# Fitting a helical minibinder to an AcrIIA9 family protein

A surface that mixes oily side chains with amides and charges poses an awkward chemical problem. Covering the hydrocarbon is favorable, but it can also strip water from polar neighbors, which then need new partners. The mostly helical site studied here, on a Cas9 inhibitor AcrIIA9 family protein from Anaerotignum, presented such a mixture.

Target sequence, possibly a single domain: MGKIEDAIKKINTEIQKEPSNRYLALVGEHIIDNITSEAAAEKVLKEEKTLAKALGGIQNKASKQKTGNCAVIEDAVVYGWAREYFGLTANPQAPAEEAKKGVCVSLEDFL

Starting minibinder, 73 residues: NNESEAERRRRILNIVRTVILIFDSGGREEALEYVEEMLELMSEDDQTEFARQLMENVEDEEFRRLIFEIIFQ

Predicted structure:
Amino acid sequence: MGKIEDAIKKINTEIQKEPSNRYLALVGEHIIDNITSEAAAEKVLKEEKTLAKALGGIQNKASKQKTGNCAVIEDAVVYGWAREYFGLTANPQAPAEEAKKGVCVSLEDFL
Amino acid sequence: NNESEAERRRRILNIVRTVILIFDSGGREEALEYVEEMLELMSEDDQTEFARQLMENVEDEEFRRLIFEIIFQ
């Protein structure tokens, strides 16, 4: 069994444990798209790395750019922060065509 | 935080693609084990969509039959 399959399984399991959390699903789906090598898979498979922690890091970075209690952050930036958390520095496979809109991240929704 | 229908279909499609990836790399038994693991985490609505997409995307006839038996029996 390859490490890529194992890493994808890990992320899908985390998504399915909280399917109502659409941000977790969106970020997780992006990470899966970026597991394109065994090296990337190894970084995702590190036990201390989870989608929940990635979202926490995103929330923290978003809070430094907020206006009031809402930070408007473009999807591409959010996805980049998620990749950074997992240590994935490869080029995005394709431009984030659907990531042109900003995402309003409410700090209360993530806490 | 409501998931749209399109978002739900994409989330389930990613799992279906993973099932196929496992089947191609590790064979039928390993893929079935993953199907069973995912079903345990899914709501009835998610299970219905998962089954529909599996039947549409899995080409191996024996694997489809086994999946059908697990989900509908």

The binder's first helix lay along the site. Its Glu7 and Arg10 formed salt bridges with target Arg22 and Glu29, while its Arg11, Thr18 and Ser25 hydrogen-bonded to target Gln16, Asn12 and Glu5, respectively. The second helix added contacts through Glu30, Tyr34 and Leu41.

A script chose the mutations, making each mutant from the best design so far, called the incumbent. All structures and outcomes were computed predictions, with no experiment to confirm them.

## 1. Arg11 to Ile

Changing binder Arg11 to Ile was predicted to diminish binding. This first-helix arginine had rested against target Ile15 and hydrogen-bonded to target Gln16. Isoleucine has neither its reach nor its polar tip, which may explain why the mutant could not be placed reliably.

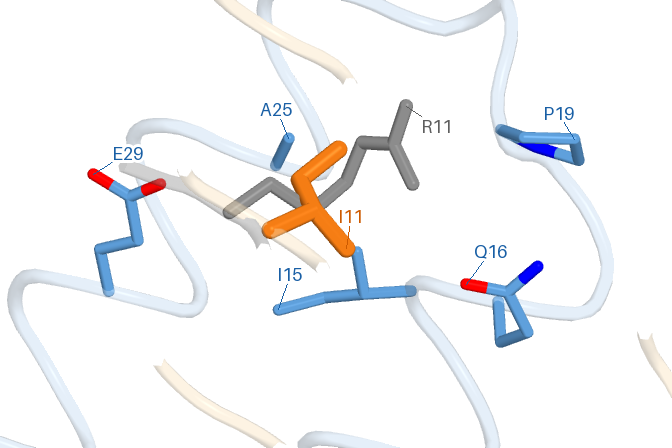
Binder Arg11 to Ile, with the old side chain in gray, the new one in orange, and target Ile15, Gln16, Pro19, Ala25 and Glu29 in blue. Each close-up shows one of several predicted models, with close polar atoms joined by dashes; the discussion ignores those that don't recur across predictions.

## 2. Asn1 to His, Glu30 to Gln and Tyr34 to Phe

Together, Asn1 to His, Glu30 to Gln and Tyr34 to Phe diminished predicted binding. The original residues had touched target Arg22, Met1 and Lys9, respectively, and the mutant's position was uncertain. Phenylalanine lacks the hydroxyl that linked the tyrosine to target Asn12, a plausible cost, though it was not isolated.

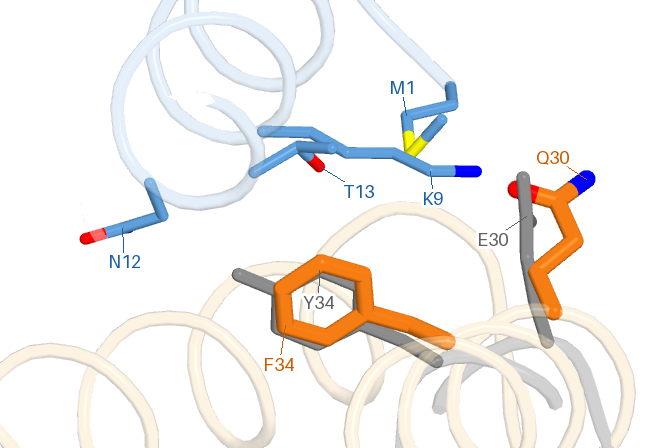
Binder Tyr34 to Phe and Glu30 to Gln, with target Met1, Lys9, Asn12 and Thr13.

## 3. Leu13 to Arg, Leu21 to Ala and Tyr34 to Phe

The combination of Leu13 to Arg, Leu21 to Ala and Tyr34 to Phe was predicted to diminish binding sharply. Binder Leu13 had made no consistent target contact, whereas Leu21 had leaned on target Glu5. No convincing complex emerged, and a disturbed fold, reduced packing or the missing hydroxyl could each have contributed.

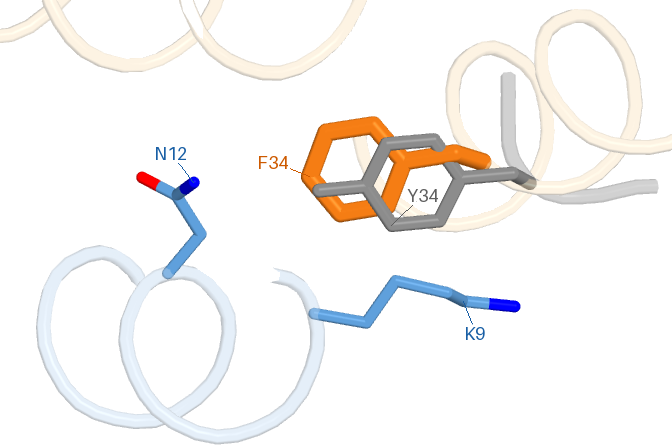
Binder Tyr34 to Phe beside target Lys9 and Asn12.

## 4. Arg10 to Leu

Predicted binding diminished with Arg10 to Leu. The arginine had both lain against target Glu29 and paired with its negative charge. Leucine cannot form that salt bridge, and the lack of a dependable bound model suggested that the pairing mattered.

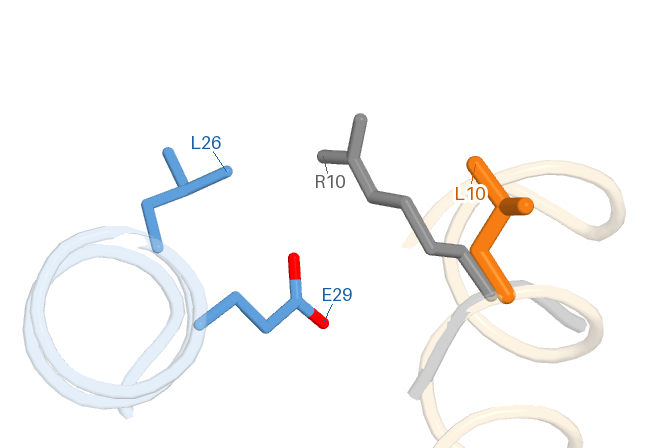
Binder Arg10 to Leu near target Leu26 and Glu29.

## 5. Leu41 to Ser

On the second helix, Leu41 to Ser was predicted to diminish binding. Leucine had covered parts of target Thr13 and Gln16, polar residues that still offer carbon surface. Serine was probably too small and polar to do the same. The mutant found no clear placement, and the starting design remained the incumbent.

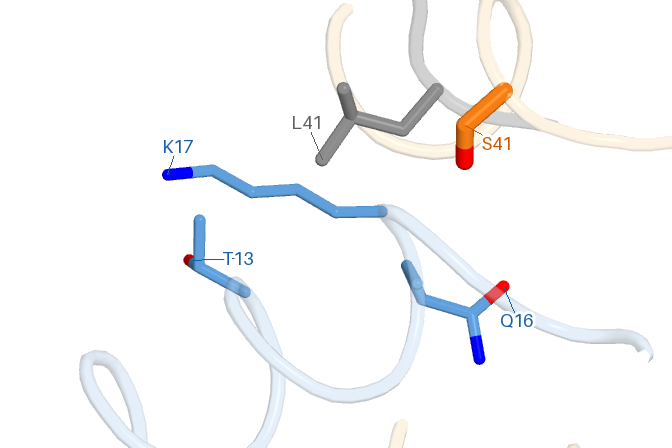
Binder Leu41 to Ser with target Thr13, Gln16 and Lys17.

## 6. Asn14 to Ile

Asn14 to Ile, midway along the first helix, was predicted to boost binding. Asparagine had only grazed target Asn12 and Glu29, whereas isoleucine nestled against target Ala25 and Glu29, apparently filling an underused space with hydrocarbon.

Nearby, binder Arg11 gained packing with target Pro19 and Ala25, and binder Arg17 formed a salt bridge with target Glu29, although packing at target Met1 and Glu5 fell away. This mutant became the incumbent.

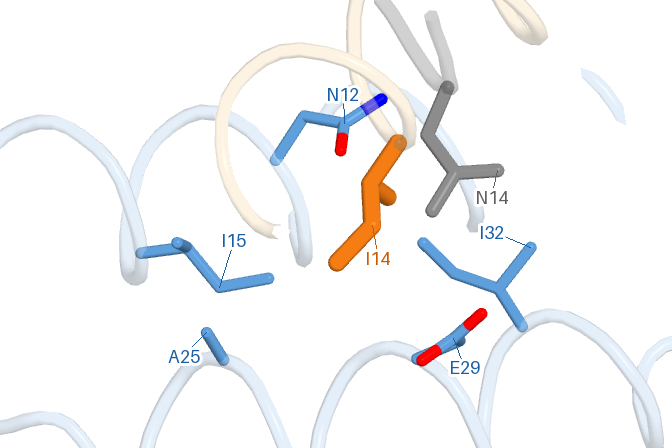
Binder Asn14 to Ile among target Asn12, Ile15, Ala25, Glu29 and Ile32.

## 7. Glu30 to Gly

Glu30 to Gly left predicted binding essentially unchanged. This second-helix glutamate had sat near the similarly charged target Glu5, while glycine made no lasting contact. Any relief from repulsion may have been offset by glycine's poor fit to helices. The mutation was not kept.

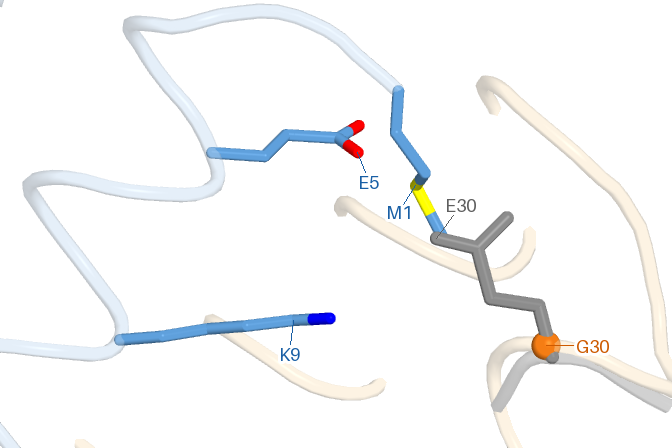
Binder Glu30 to Gly with target Met1, Glu5 and Lys9.

## 8. Arg11 to Leu

The mutation Arg11 to Leu was predicted to diminish binding greatly. Arginine by now stretched across target Ile15, Pro19 and Ala25 while bonding to target Gln16, and the leucine mutant had no trustworthy docking position. As with isoleucine, a shorter oily group seemed an inadequate substitute in these surroundings.

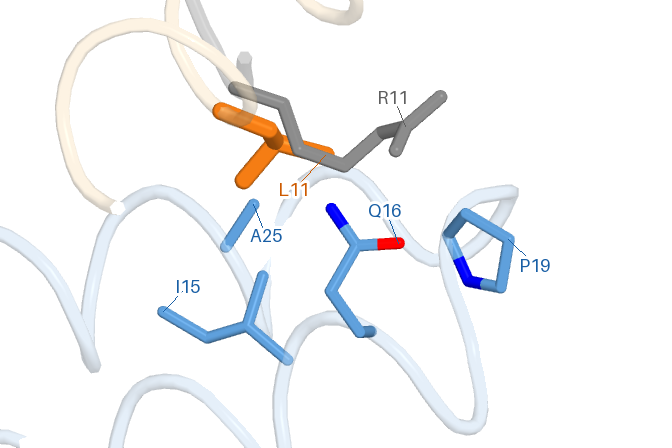
Binder Arg11 to Leu near target Ile15, Gln16, Pro19 and Ala25.

## 9. Ile14 to Met

With Ile14 to Met, predicted binding diminished steeply. Methionine still touched target Glu29 but traded target Ala25 for Ile32. Some earlier packing returned elsewhere, yet binder Arg11 left target Ala25 and binder Arg17 lost its salt bridge. Isoleucine's compact, branched shape apparently mattered beyond its oiliness.

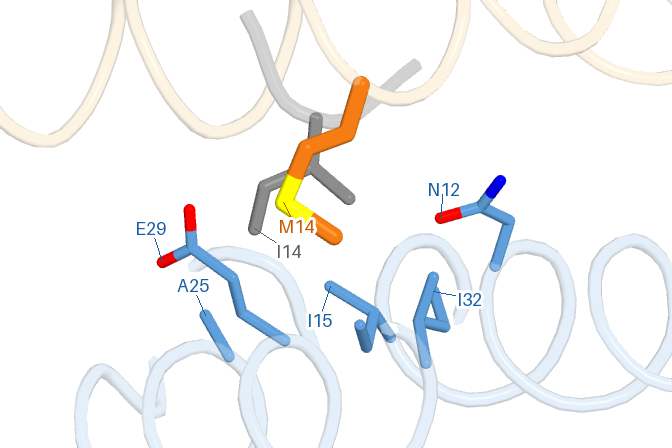
Binder Ile14 to Met among target Asn12, Ile15, Ala25, Glu29 and Ile32.

## 10. Gly26 to Ala

At the end of the first helix, Gly26 to Ala was predicted to boost binding. Neither residue consistently touched the target, so the benefit may have come from alanine steadying the helix. Binder Leu21 regained its contact with target Glu5, and binder Glu30 no longer sat close to that charge. Ala26 joined Ile14 in the incumbent.

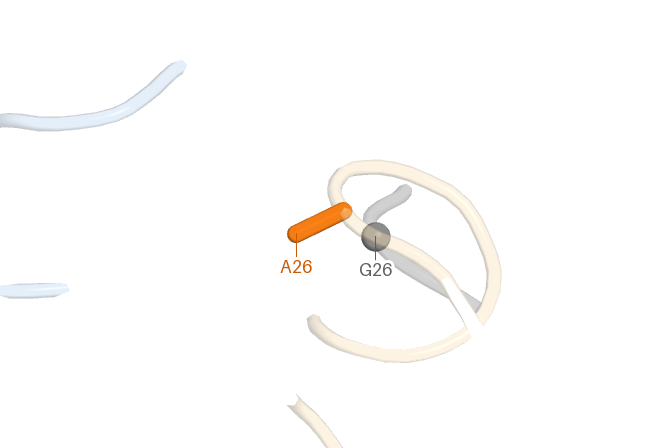
Binder Gly26 to Ala, with no target residue near enough to draw.

## 11. Thr18 to Ser

Thr18 to Ser diminished predicted binding. Serine preserved the hydrogen bond to target Asn12 but lost threonine's packing against target Ile8. Binder Leu21 shifted from target Glu5 to Ile8, apparently without making up for the missing methyl group.

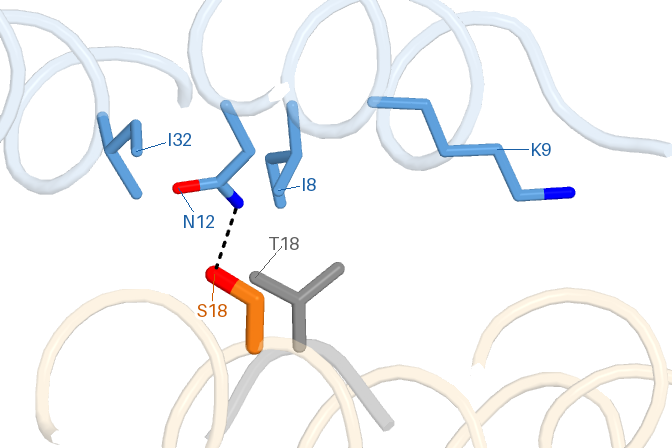
Binder Thr18 to Ser with target Ile8, Lys9, Asn12 and Ile32.

## 12. Arg17 to Lys

Changing Arg17 to Lys made no appreciable difference to predicted binding. The earlier salt bridge to target Glu29 was no longer persistent in this incumbent, and lysine found no regular partner either. A swap preserving the charge plausibly had little to disturb, and arginine stayed.

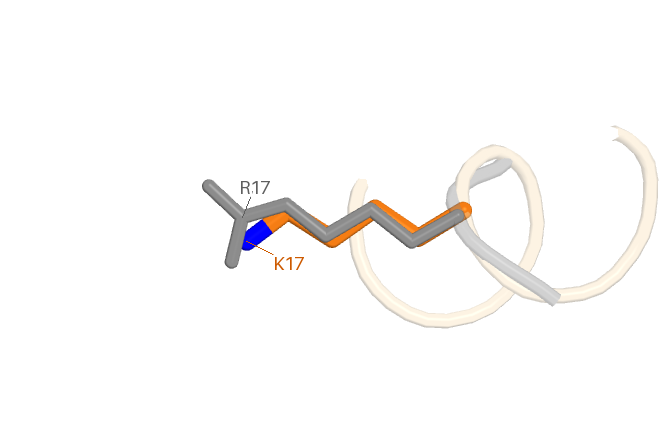
Binder Arg17 to Lys, with no target residue within drawing range.

## 13. Tyr34 to His

Tyr34 to His was predicted to diminish binding substantially. Both rings lay against target Lys9 and hydrogen-bonded to target Asn12, so the local contacts did not explain the result. Packing shifted elsewhere, with gains along the first helix but losses between binder Leu21 and target Glu5, and between binder Met38 and target Gln16. Tyrosine's longer reach may have seated the helices better.

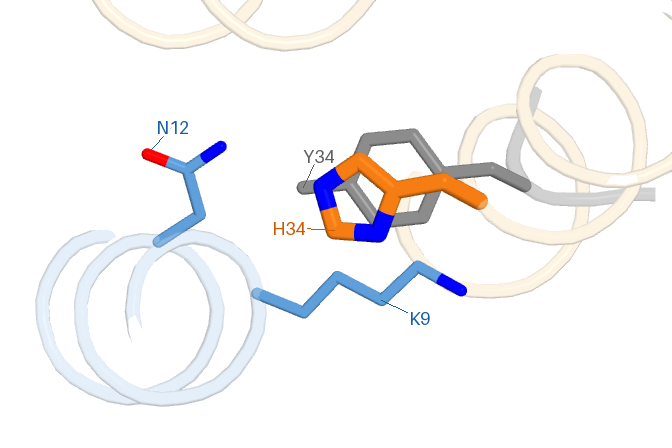
Binder Tyr34 to His beside target Lys9 and Asn12.

## 14. Arg11 to Val

Predicted binding was greatly diminished by Arg11 to Val, and no reliable complex was obtained. Valine is too short to reproduce arginine's span across target Ile15, Pro19 and Ala25, and its side chain cannot hydrogen-bond to target Gln16. With the rest of the binder unchanged, nothing appeared to compensate.

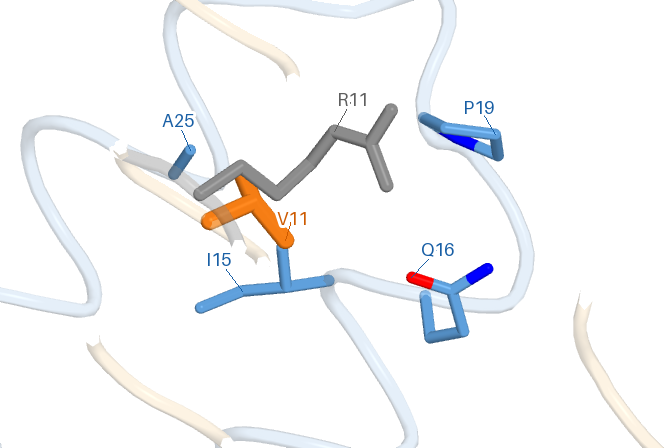
Binder Arg11 to Val, laid onto the earlier design's pose, with target Ile15, Gln16, Pro19 and Ala25.

## 15. Arg11 to Leu, Ile22 to Gln and Glu37 to Lys

A mutant carrying Arg11 to Leu, Ile22 to Gln and Glu37 to Lys was predicted to diminish binding severely. Binder Ile22 had pressed against target Lys9, and binder Glu37 had brushed it, but the new contacts could not be assigned. Extra positive charge there might have been unfavorable, although Arg11 to Leu had already been very costly alone.

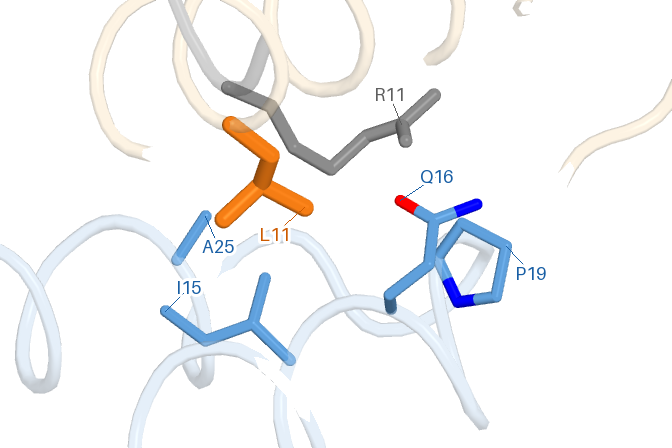
Binder Arg11 to Leu, superimposed on the earlier design's pose, with target Ile15, Gln16, Pro19 and Ala25.

## 16. Ser25 to Lys, Glu30 to Phe and Asp46 to Ser

Combining Ser25 to Lys, Glu30 to Phe and Asp46 to Ser strongly diminished predicted binding. Binder Ser25 had hydrogen-bonded to target Glu5, and Asp46, on the third helix, to target Gln16, while binder Glu30 had no stable partner. Losing those bonds may have hurt, but the bound arrangement was unresolved and no mutation could be singled out.

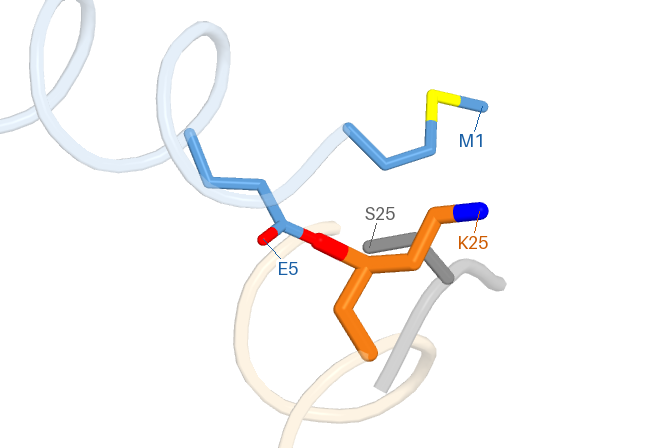
Binder Ser25 to Lys near target Met1 and Glu5.

## 17. Leu41 to Lys

Leu41 to Lys was predicted to diminish binding by a wide margin. Leucine had rested on target Gln16, and the mutant did not settle into a credible position. Together with the serine result, this suggested a preference for uncharged, hydrophobic bulk.

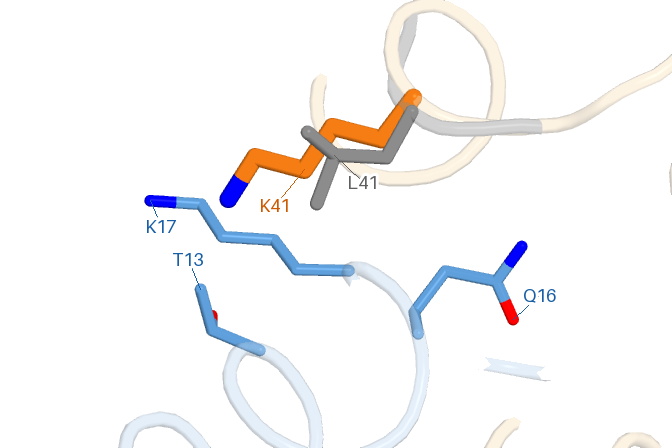
Binder Leu41 to Lys, laid onto the earlier design's pose, with target Thr13, Gln16 and Lys17.

## 18. Arg11 to Val, Ile15 to Ala and Ser25 to Lys

Together, binder Arg11 to Val, Ile15 to Ala and Ser25 to Lys were predicted to boost binding. Valine gave up target Ile15 and Ala25 but kept Pro19 and made a backbone hydrogen bond with target Gln16. Where binder Ile15 had only skimmed the surface, alanine packed against target Gln16 and made a backbone hydrogen bond with target Asn12. Lysine replaced serine's hydrogen bond to target Glu5 with packing.

Elsewhere, binder Ile14 reached target Ile15, binder Thr18 exchanged its bond to target Asn12 for packing, and binder Met42 and Asp46 let go of target Gln16.

Smaller side chains may have let the helix sit closer, which would explain why valine worked here after faring badly alone. Ile15 to Ala was never tested separately, however, so the credit belonged to the combination, and all three were kept.

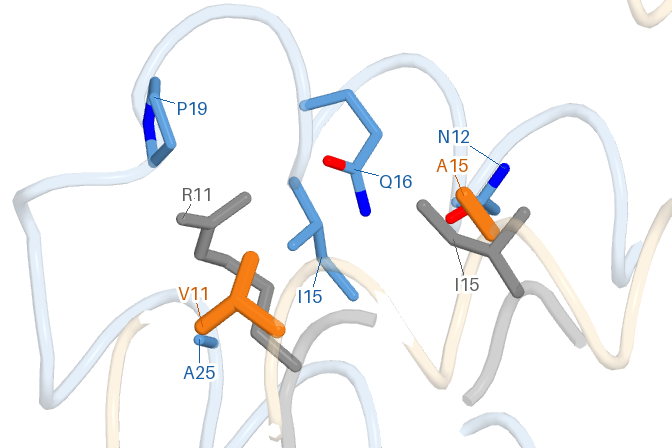
Binder Arg11 to Val and Ile15 to Ala, with target Asn12, Ile15, Gln16, Pro19 and Ala25.

## What the predictions favored

Mutant 18 was the best design overall, carrying Val11, Ile14, Ala15, Lys25 and Ala26. Its interface was confidently modelled, and its predicted binding was far better than that of the starting design.

Final sequence: NNESEAERRRVILIAVRTVILIFDKAGREEALEYVEEMLELMSEDDQTEFARQLMENVEDEEFRRLIFEIIFQ

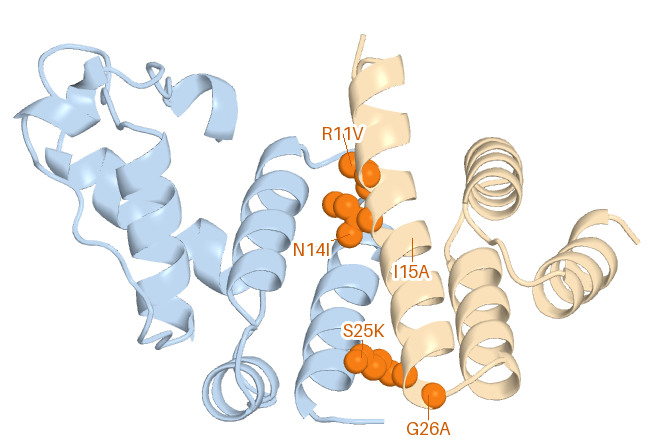
The final complex, with the target in pale blue, the binder in pale orange and side chains that differ from the start as orange spheres.

The predictions favored compact side chains along the middle of the binder's first helix: branched Ile14 against target Asn12, Ile15 and Glu29, and Thr18, with its methyl group, against target Lys9 and Asn12. Around these, they favored a positive Arg10 opposite target Glu29 and a helix-friendly Ala26, which ultimately touched target Met1. On the second helix, the preferred residues were Tyr34, lying on target Lys9 while hydrogen-bonding to its backbone and to target Asn12 and Thr13, and hydrophobic Leu41 against target Gln16 and Lys17.

The choices to avoid, by the same predictions, were leucine at binder position 10, methionine at 14, serine at 18, histidine at 34, and serine or lysine at 41. Position 11 depended on its neighbors. Arginine beat every hydrophobic replacement made alone, and valine was favored only in the company of Ala15 and Lys25.